A methionine on the face of a helix sits at the middle of this site, with leucines beside it, charged and polar side chains farther along, and a loop nearby. It belongs to the target, a DUF3467 domain-containing protein from Gammaproteobacteria.

Target sequence: MTEKSSVKVKPEVATAETLGNQPKIHWDESDMQSVYANVCNVMGTREEISLVFGSNQTLQPKPGGEVTIKVSNRVMLTPHAAKRFALLLKMGLDQYEQKFGEIKL

The binder is a helical minibinder of 88 residues, starting from this sequence: NGEFQRRLDNIKNRLFQVLFAMLFAGLPLPKARALLEQLQQEFDDLIEEFKKKVAPKDIARAKKAFKKMMKIAMDYLEEQEEEERRRQ

Structure prediction before any mutation:
Amino acid sequence: MTEKSSVKVKPEVATAETLGNQPKIHWDESDMQSVYANVCNVMGTREEISLVFGSNQTLQPKPGGEVTIKVSNRVMLTPHAAKRFALLLKMGLDQYEQKFGEIKL
Amino acid sequence: NGEFQRRLDNIKNRLFQVLFAMLFAGLPLPKARALLEQLQQEFDDLIEEFKKKVAPKDIARAKKAFKKMMKIAMDYLEEQEEEERRRQ
């Protein structure tokens, strides 16, 4: 069972149409791996922000019971990189919501 | 209206590309400003062209979304312009 965020945050190839004569960006995906995550956490120190990704393994949690999150990936970012990521993610979600409607939590 | 959404998607994608380039690809700030101003004008023109051809609620939704997206990009640009002035 796969749940996929429908946010259209594409790896971007900077194009002449958009950026004129700026450097062209090529995304080499030859070694890219994909993981599914429906839970994330953020932690960090003054010098490092960690994004932790996992999946909730408990289908029917009981009151007072344990919920197990299987953690698969950790991405460690400088605070500047984390801030840049957050801005890009927010715009991607705004684009998604324009096209498909508000994401209701 | 399929044509409206297609042209809106194009504008939104290009706005995303400008933000990405500012954040990760070293897009010069004067160029970024020119591109954002061009996109704002293209959006305004698109709305004017389709305001009587598309349901008012769809126009309003497009305006709300574009305003939020442009605010993200423009706020970042303005912050970077201020930083550059302080380094002078």

All structures and outcomes here come from a structure prediction model, and real binding may differ. Each variant makes one mutation in the template, the best design so far, and is compared with it.

What happens with F24Y, in the binder's first helix? The variant ranks better and becomes the template. Phe24 lay against the target's Arg84, and Tyr24 keeps that contact while also reaching the target's Leu88. Tyrosine retains the aromatic ring and adds a hydroxyl, which may suit a spot where a charged side chain borders a hydrophobic patch. No hydrogen bond to the target appears, so the extra packing is the likelier explanation.

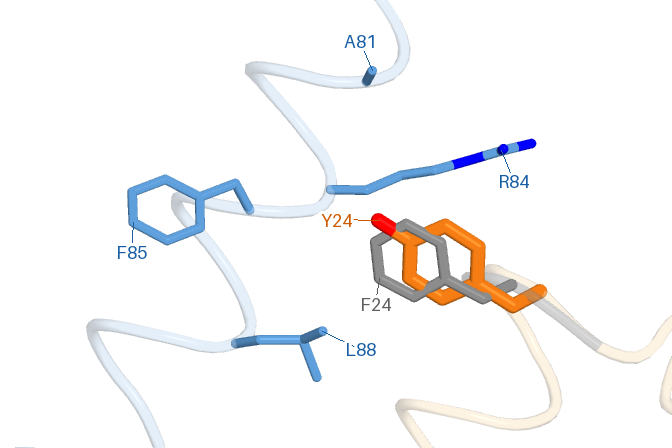
F24Y beside the target's Ala81, Arg84, Phe85 and Leu88, with the old side chain in gray, the new one in orange and target residues in blue. The close-ups each come from a single predicted structure, whose polar contacts are dashed; the discussion ignores those that don't recur across predictions.

How does R7Q, earlier in the same helix, compare? It ranks about the same, and the template is unchanged. Neither arginine nor glutamine makes a lasting contact with the target here, which probably explains why removing the charge matters so little. Elsewhere, the binder's Arg61 trades a hydrogen bond to the backbone of the target's Gln98 for packing against that residue, and the binder's Glu79 loses its salt bridge to the target's Lys83.

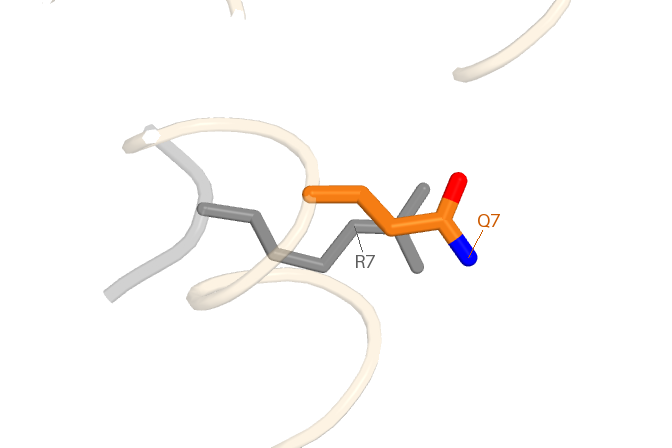
R7Q, with no target residue near enough to be drawn.

What does the calculation make of I72L, in the third helix? It disfavors the mutation, so Ile72 stays. Both side chains rest against the target's Leu87, Lys90 and Met91. The binder's Met69 gains contact with the target's Asp94, while the binder's Leu19 loses contact with the target's Leu87. Leucine has the same size as isoleucine but branches farther from the backbone, and that change of shape may disturb how the two binder helices share this hydrophobic patch.

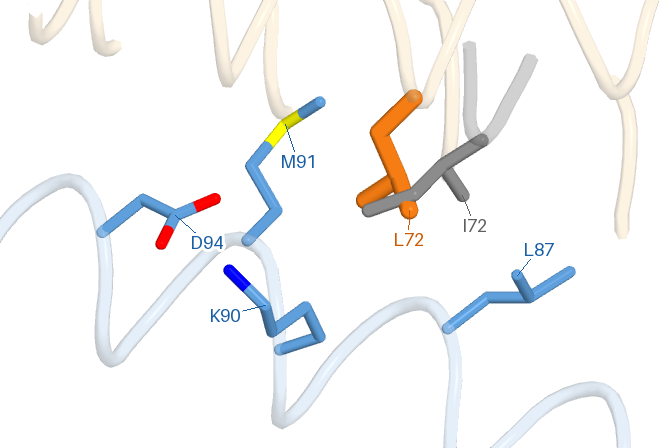
I72L with the target's Leu87, Lys90, Met91 and Asp94.

Where does K68P, one turn earlier in that helix, place the design? It ranks far lower and is dropped. Lys68 lies against the target's Asp94 and forms salt bridges with it and Glu97, despite the like charge of the target's Lys90 close by. With proline, the model cannot place the binder reliably. Proline removes the positive charge and also lacks the backbone NH that a helix needs for hydrogen bonding. Either could be responsible, and this variant cannot separate them.

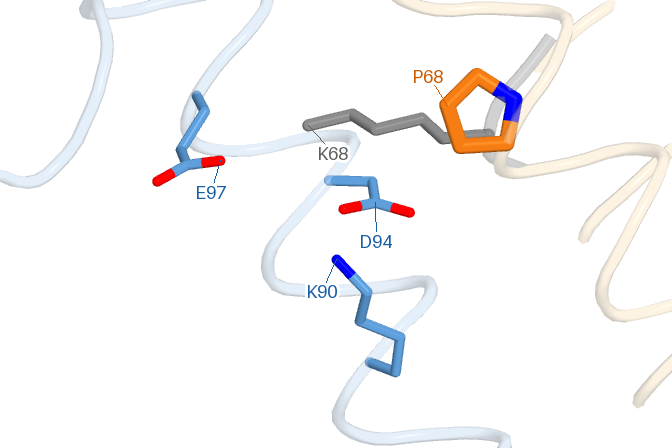
K68P near the target's Lys90, Asp94 and Glu97.

What comes of A21R, back in the first helix? This variant is favored by the calculation and takes over as the template, with Tyr24 still in place. Ala21 touched only the target's Leu19. Arg21 keeps that contact, extends to the target's Ile25 and hydrogen bonds to the backbone of its Pro23. Loops often leave backbone carbonyls exposed, and arginine seems well matched to this one: its long stem can lie along hydrophobic side chains while its tip donates a hydrogen bond.

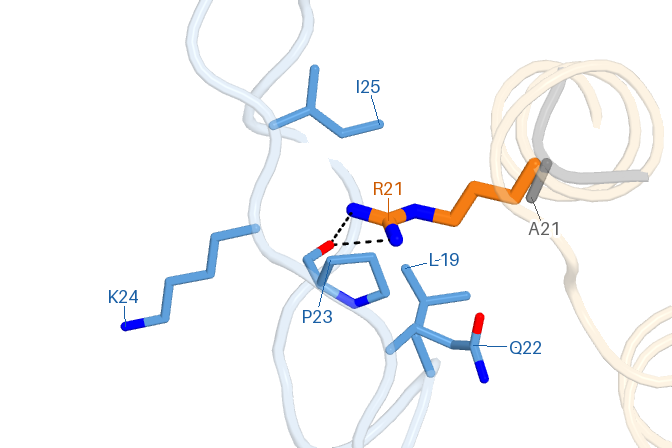
A21R among the target's Leu19, Gln22, Pro23, Lys24 and Ile25.

How does L15F, also in the first helix, fare? It ranks worse, and the template keeps leucine. The target's Met91 is the partner of both Leu15 and Phe15, so the ring finds nothing new to touch. The binder's Lys12 gains a backbone hydrogen bond with the target's Gln95, but the binder's Asn13 loses its bond to that residue. The binder's Leu19 also leaves the target's Leu87, and its Lys68 loses the salt bridge to the target's Asp94. The bulkier ring may be nudging its neighbors out of position.

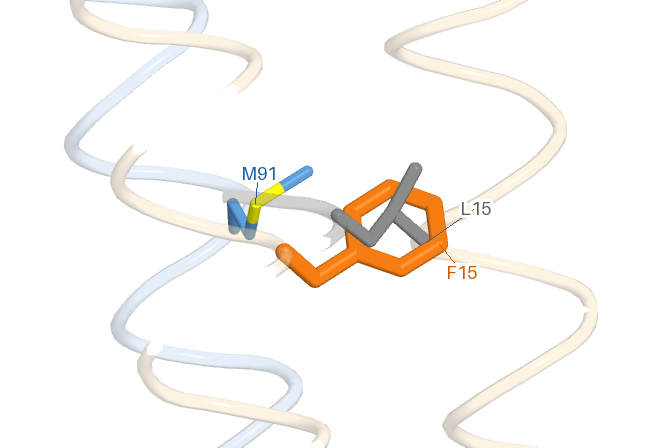
L15F next to the target's Met91.

What is the effect of D9Q, toward the start of that helix? The design ranks much worse, so Asp9 remains. Aspartate forms a salt bridge with the target's Lys99, whereas the neutral glutamine only grazes the target's Gln95 and Lys99. The binder's Gln5 also loses its hydrogen bond to the target's Gln98, and Arg21 slips off the target's Leu19. A new contact between the binder's Leu23 and the target's Leu87 does not make up the difference. The charge pair probably helps anchor this end of the helix.

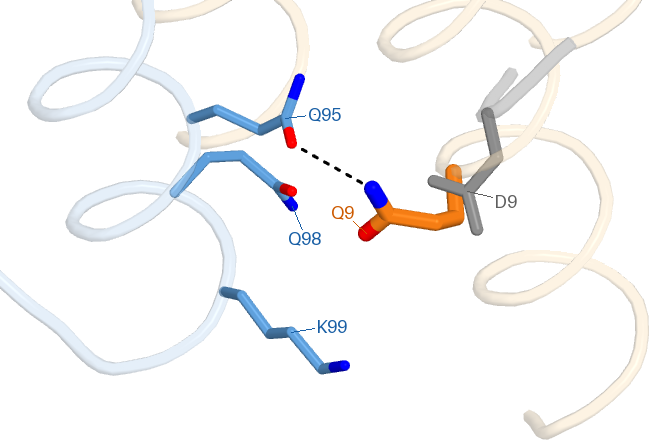
D9Q with the target's Gln95, Gln98 and Lys99.

And A65N, in the third helix? It is strongly disfavored and is not kept. Ala65 sits against the target's Gln98, and Asn65 does too, adding a hydrogen bond to the backbone of the target's Asp94. The binder's Leu23 gains the target's Leu87, while the binder's Leu8 loses Gln98. These changes do not readily explain so large a drop. Asparagine is larger than alanine and less suited to a helix, so crowding or strain may outweigh the new bond.

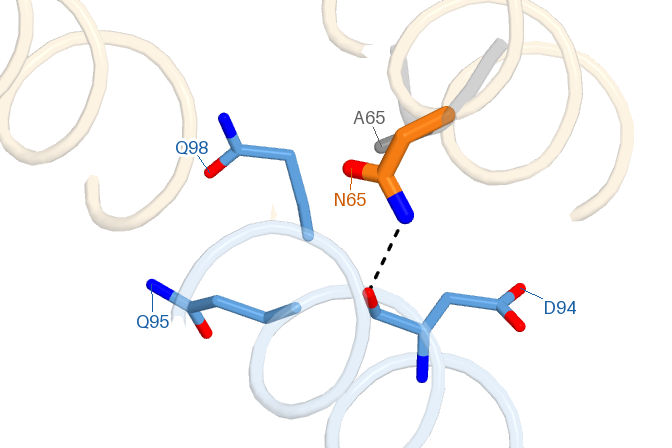
A65N beside the target's Asp94, Gln95 and Gln98.

What follows from F16P, midway along the first helix? The variant ranks far below the template, which stays as it is. Phe16 covers the target's Leu88 and Met91, but Pro16 reaches only Met91. Nearer the start of the helix, the binder's Gln5 and Leu8 both lose the target's Gln98, and Asp9 loses its salt bridge to the target's Lys99. Losses that far away suggest that proline bends or shifts the helix, besides removing a large hydrophobic ring.

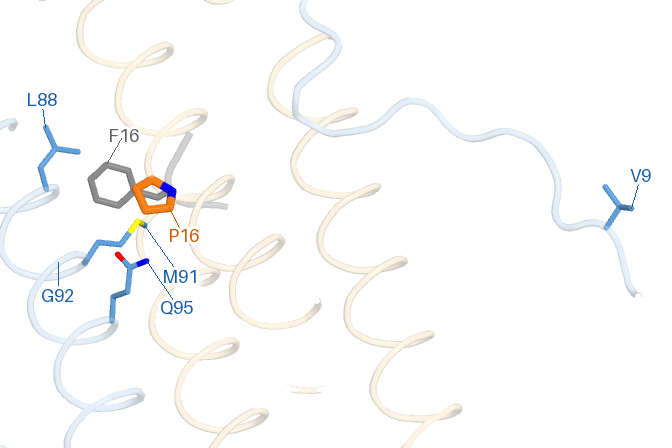
F16P with the target's Val9, Leu88, Met91, Gly92 and Gln95.

How does the binder's position 9 respond to D9G? This mutation ranks far worse and is set aside. Glycine has no side chain to pair with the target's Lys99 and makes no consistent contact, and the binder's Gln5 and Leu8 come away from the target's Gln98. Glycine may loosen the helix, but glutamine, which suits helices well, also ranks far lower here. The loss of the negative charge is the simplest explanation for both.

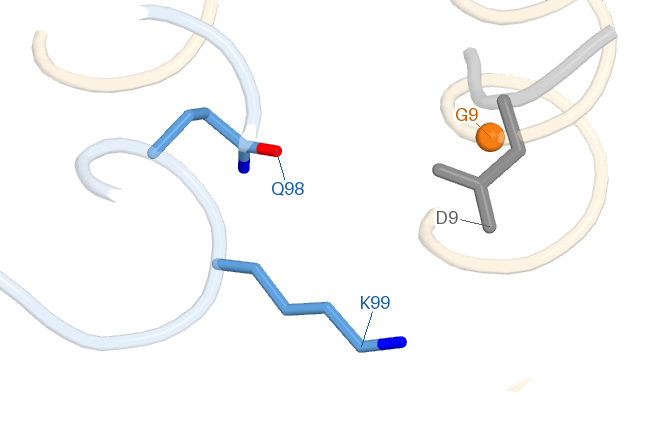
D9G near the target's Gln98 and Lys99.

What about K12L, one turn farther along? It ranks higher, and Leu12 joins Arg21 and Tyr24 in the template. Lys12 lay against the target's Gln95 and Gln98 and hydrogen bonded to Gln98. Leucine keeps the packing on both and gives up the bond, while the binder's Leu15 draws back from the target's Met91. The contacts alone do not explain the gain. Leucine may fit the carbon stems of the glutamines with less flexibility, and it removes a positive charge from the neighborhood of the target's Lys99.

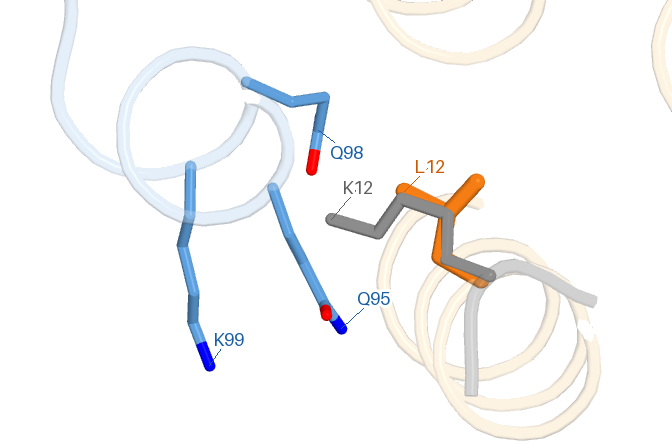
K12L with the target's Gln95, Gln98 and Lys99.

Where does L15K, in the same helix, leave the design? It ranks far lower, so Leu15 is retained. In this template the leucine only brushes the target's Met91, yet with lysine the model finds no dependable arrangement of the two proteins. So faint a contact hardly accounts for that. Since phenylalanine also ranks worse here, the position may need a hydrophobic side chain of about leucine's size, perhaps to support the binder's own packing.

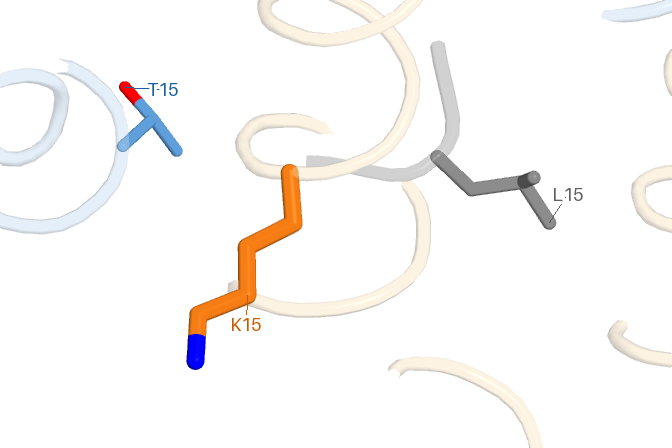
L15K, with the variant laid onto the earlier design's pose and the target's Thr15 drawn.

What does A25L, late in the first helix, do? The ranking is essentially level, and the template keeps alanine. Ala25 just skims the target's Gln22, Pro23 and Ile25. Leucine settles against Pro23 and Ile25 and makes a backbone hydrogen bond with Gln22, and the binder's Arg21 gains a hydrogen bond to Gln22 as well. These additions bring no clear benefit, perhaps because ordering a flexible loop costs about as much as the contacts return.

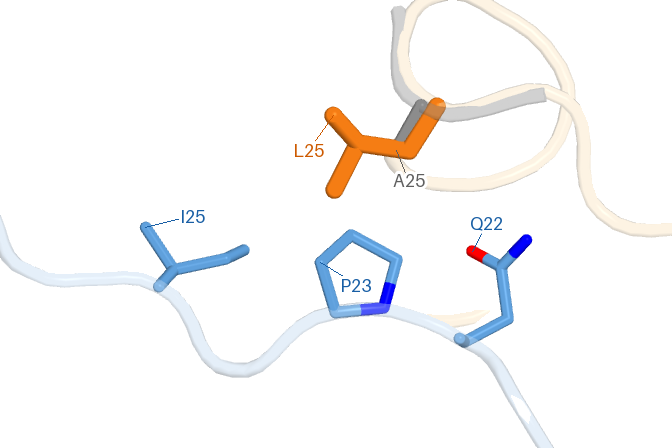
A25L beside the target's Gln22, Pro23 and Ile25.

How is M69R, in the third helix, judged? The calculation disfavors it heavily, and Met69 stays. Methionine fits against the target's Met91, Asp94 and Gln95, while the arginine variant yields no trustworthy placement of the binder. A salt bridge with Asp94 might look possible, but this position also covers part of the hydrophobic center. Burying a charged group beside Met91 is probably too costly.

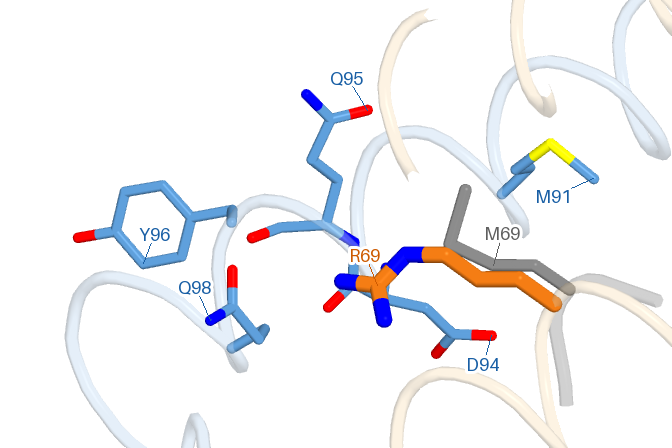
M69R with the target's Met91, Asp94, Gln95, Tyr96 and Gln98.

What results from K31P, in the binder's second helix? It ranks no higher or lower to speak of, and is not adopted. Lys31 hydrogen bonds to the backbone of the target's Thr18 and touches the target's Leu19. Proline keeps only the Leu19 contact, which suggests that the bond contributes little. Position 31 lies near the start of its helix, where proline is usually easier to accommodate than at mid-helix sites such as 16 and 68.

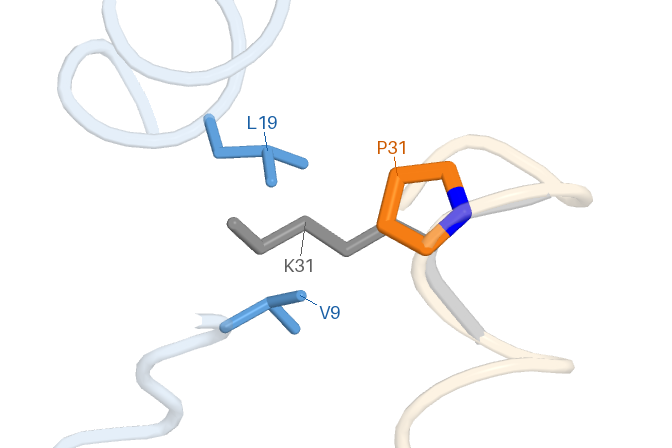
K31P, with the old binder laid onto the new pose and the target's Val9 and Leu19 drawn.

How does L8F, early in the first helix, turn out? It ranks lower, and the template holds on to Leu8. Leucine and phenylalanine both lie against the target's Gln98, and no other contact changes, so the contacts offer no explanation. The rigid ring may simply fit this space less comfortably.

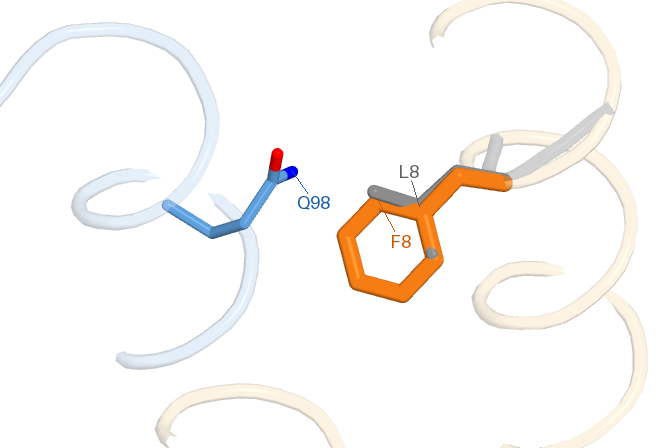
L8F, with the old binder laid onto the new pose and the target's Gln98 drawn.

The best design overall carries F24Y, A21R and K12L. It ranks far better than the starting design, and its interface is predicted with confidence.

Final sequence: NGEFQRRLDNILNRLFQVLFRMLYAGLPLPKARALLEQLQQEFDDLIEEFKKKVAPKDIARAKKAFKKMMKIAMDYLEEQEEEERRRQ

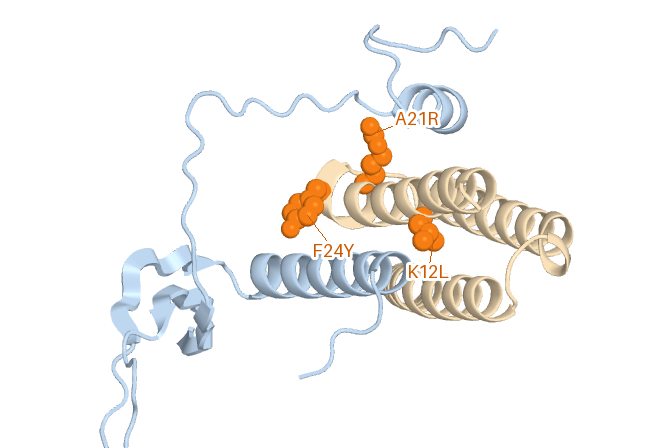
The whole final complex, with the target in pale blue, the binder in pale orange and the side chains that differ from the start as orange spheres.

What, then, does this target want from a binder? The predictions favor a hydrophobic face over the target's Leu87, Leu88 and Met91, supplied by the binder's Phe16, Leu19, Met69 and Ile72, with Leu15 in support. The binder's Phe20, Leu23 and Tyr76 extend that face, though no variant tests them. Around it, the model prefers Asp9 opposite the target's Lys99 and keeps Lys68 opposite the target's Asp94 and Glu97. Near the target's Gln98 it favors leucines at binder positions 8 and 12 and a small alanine at 65. At the other end, it favors Tyr24 against the target's Arg84 and Leu88, and Arg21 reaching the backbone of the target's loop.

The predictions argue against proline in the middle of the contacting helices, positive charge at binder positions 15 and 69, and loss of the negative charge at 9. They also disfavor aromatic rings at 8 and 15, asparagine at 65, and even the shift from isoleucine to leucine at 72. Positions 7, 25 and 31 tolerate the mutations tried, with no predicted gain.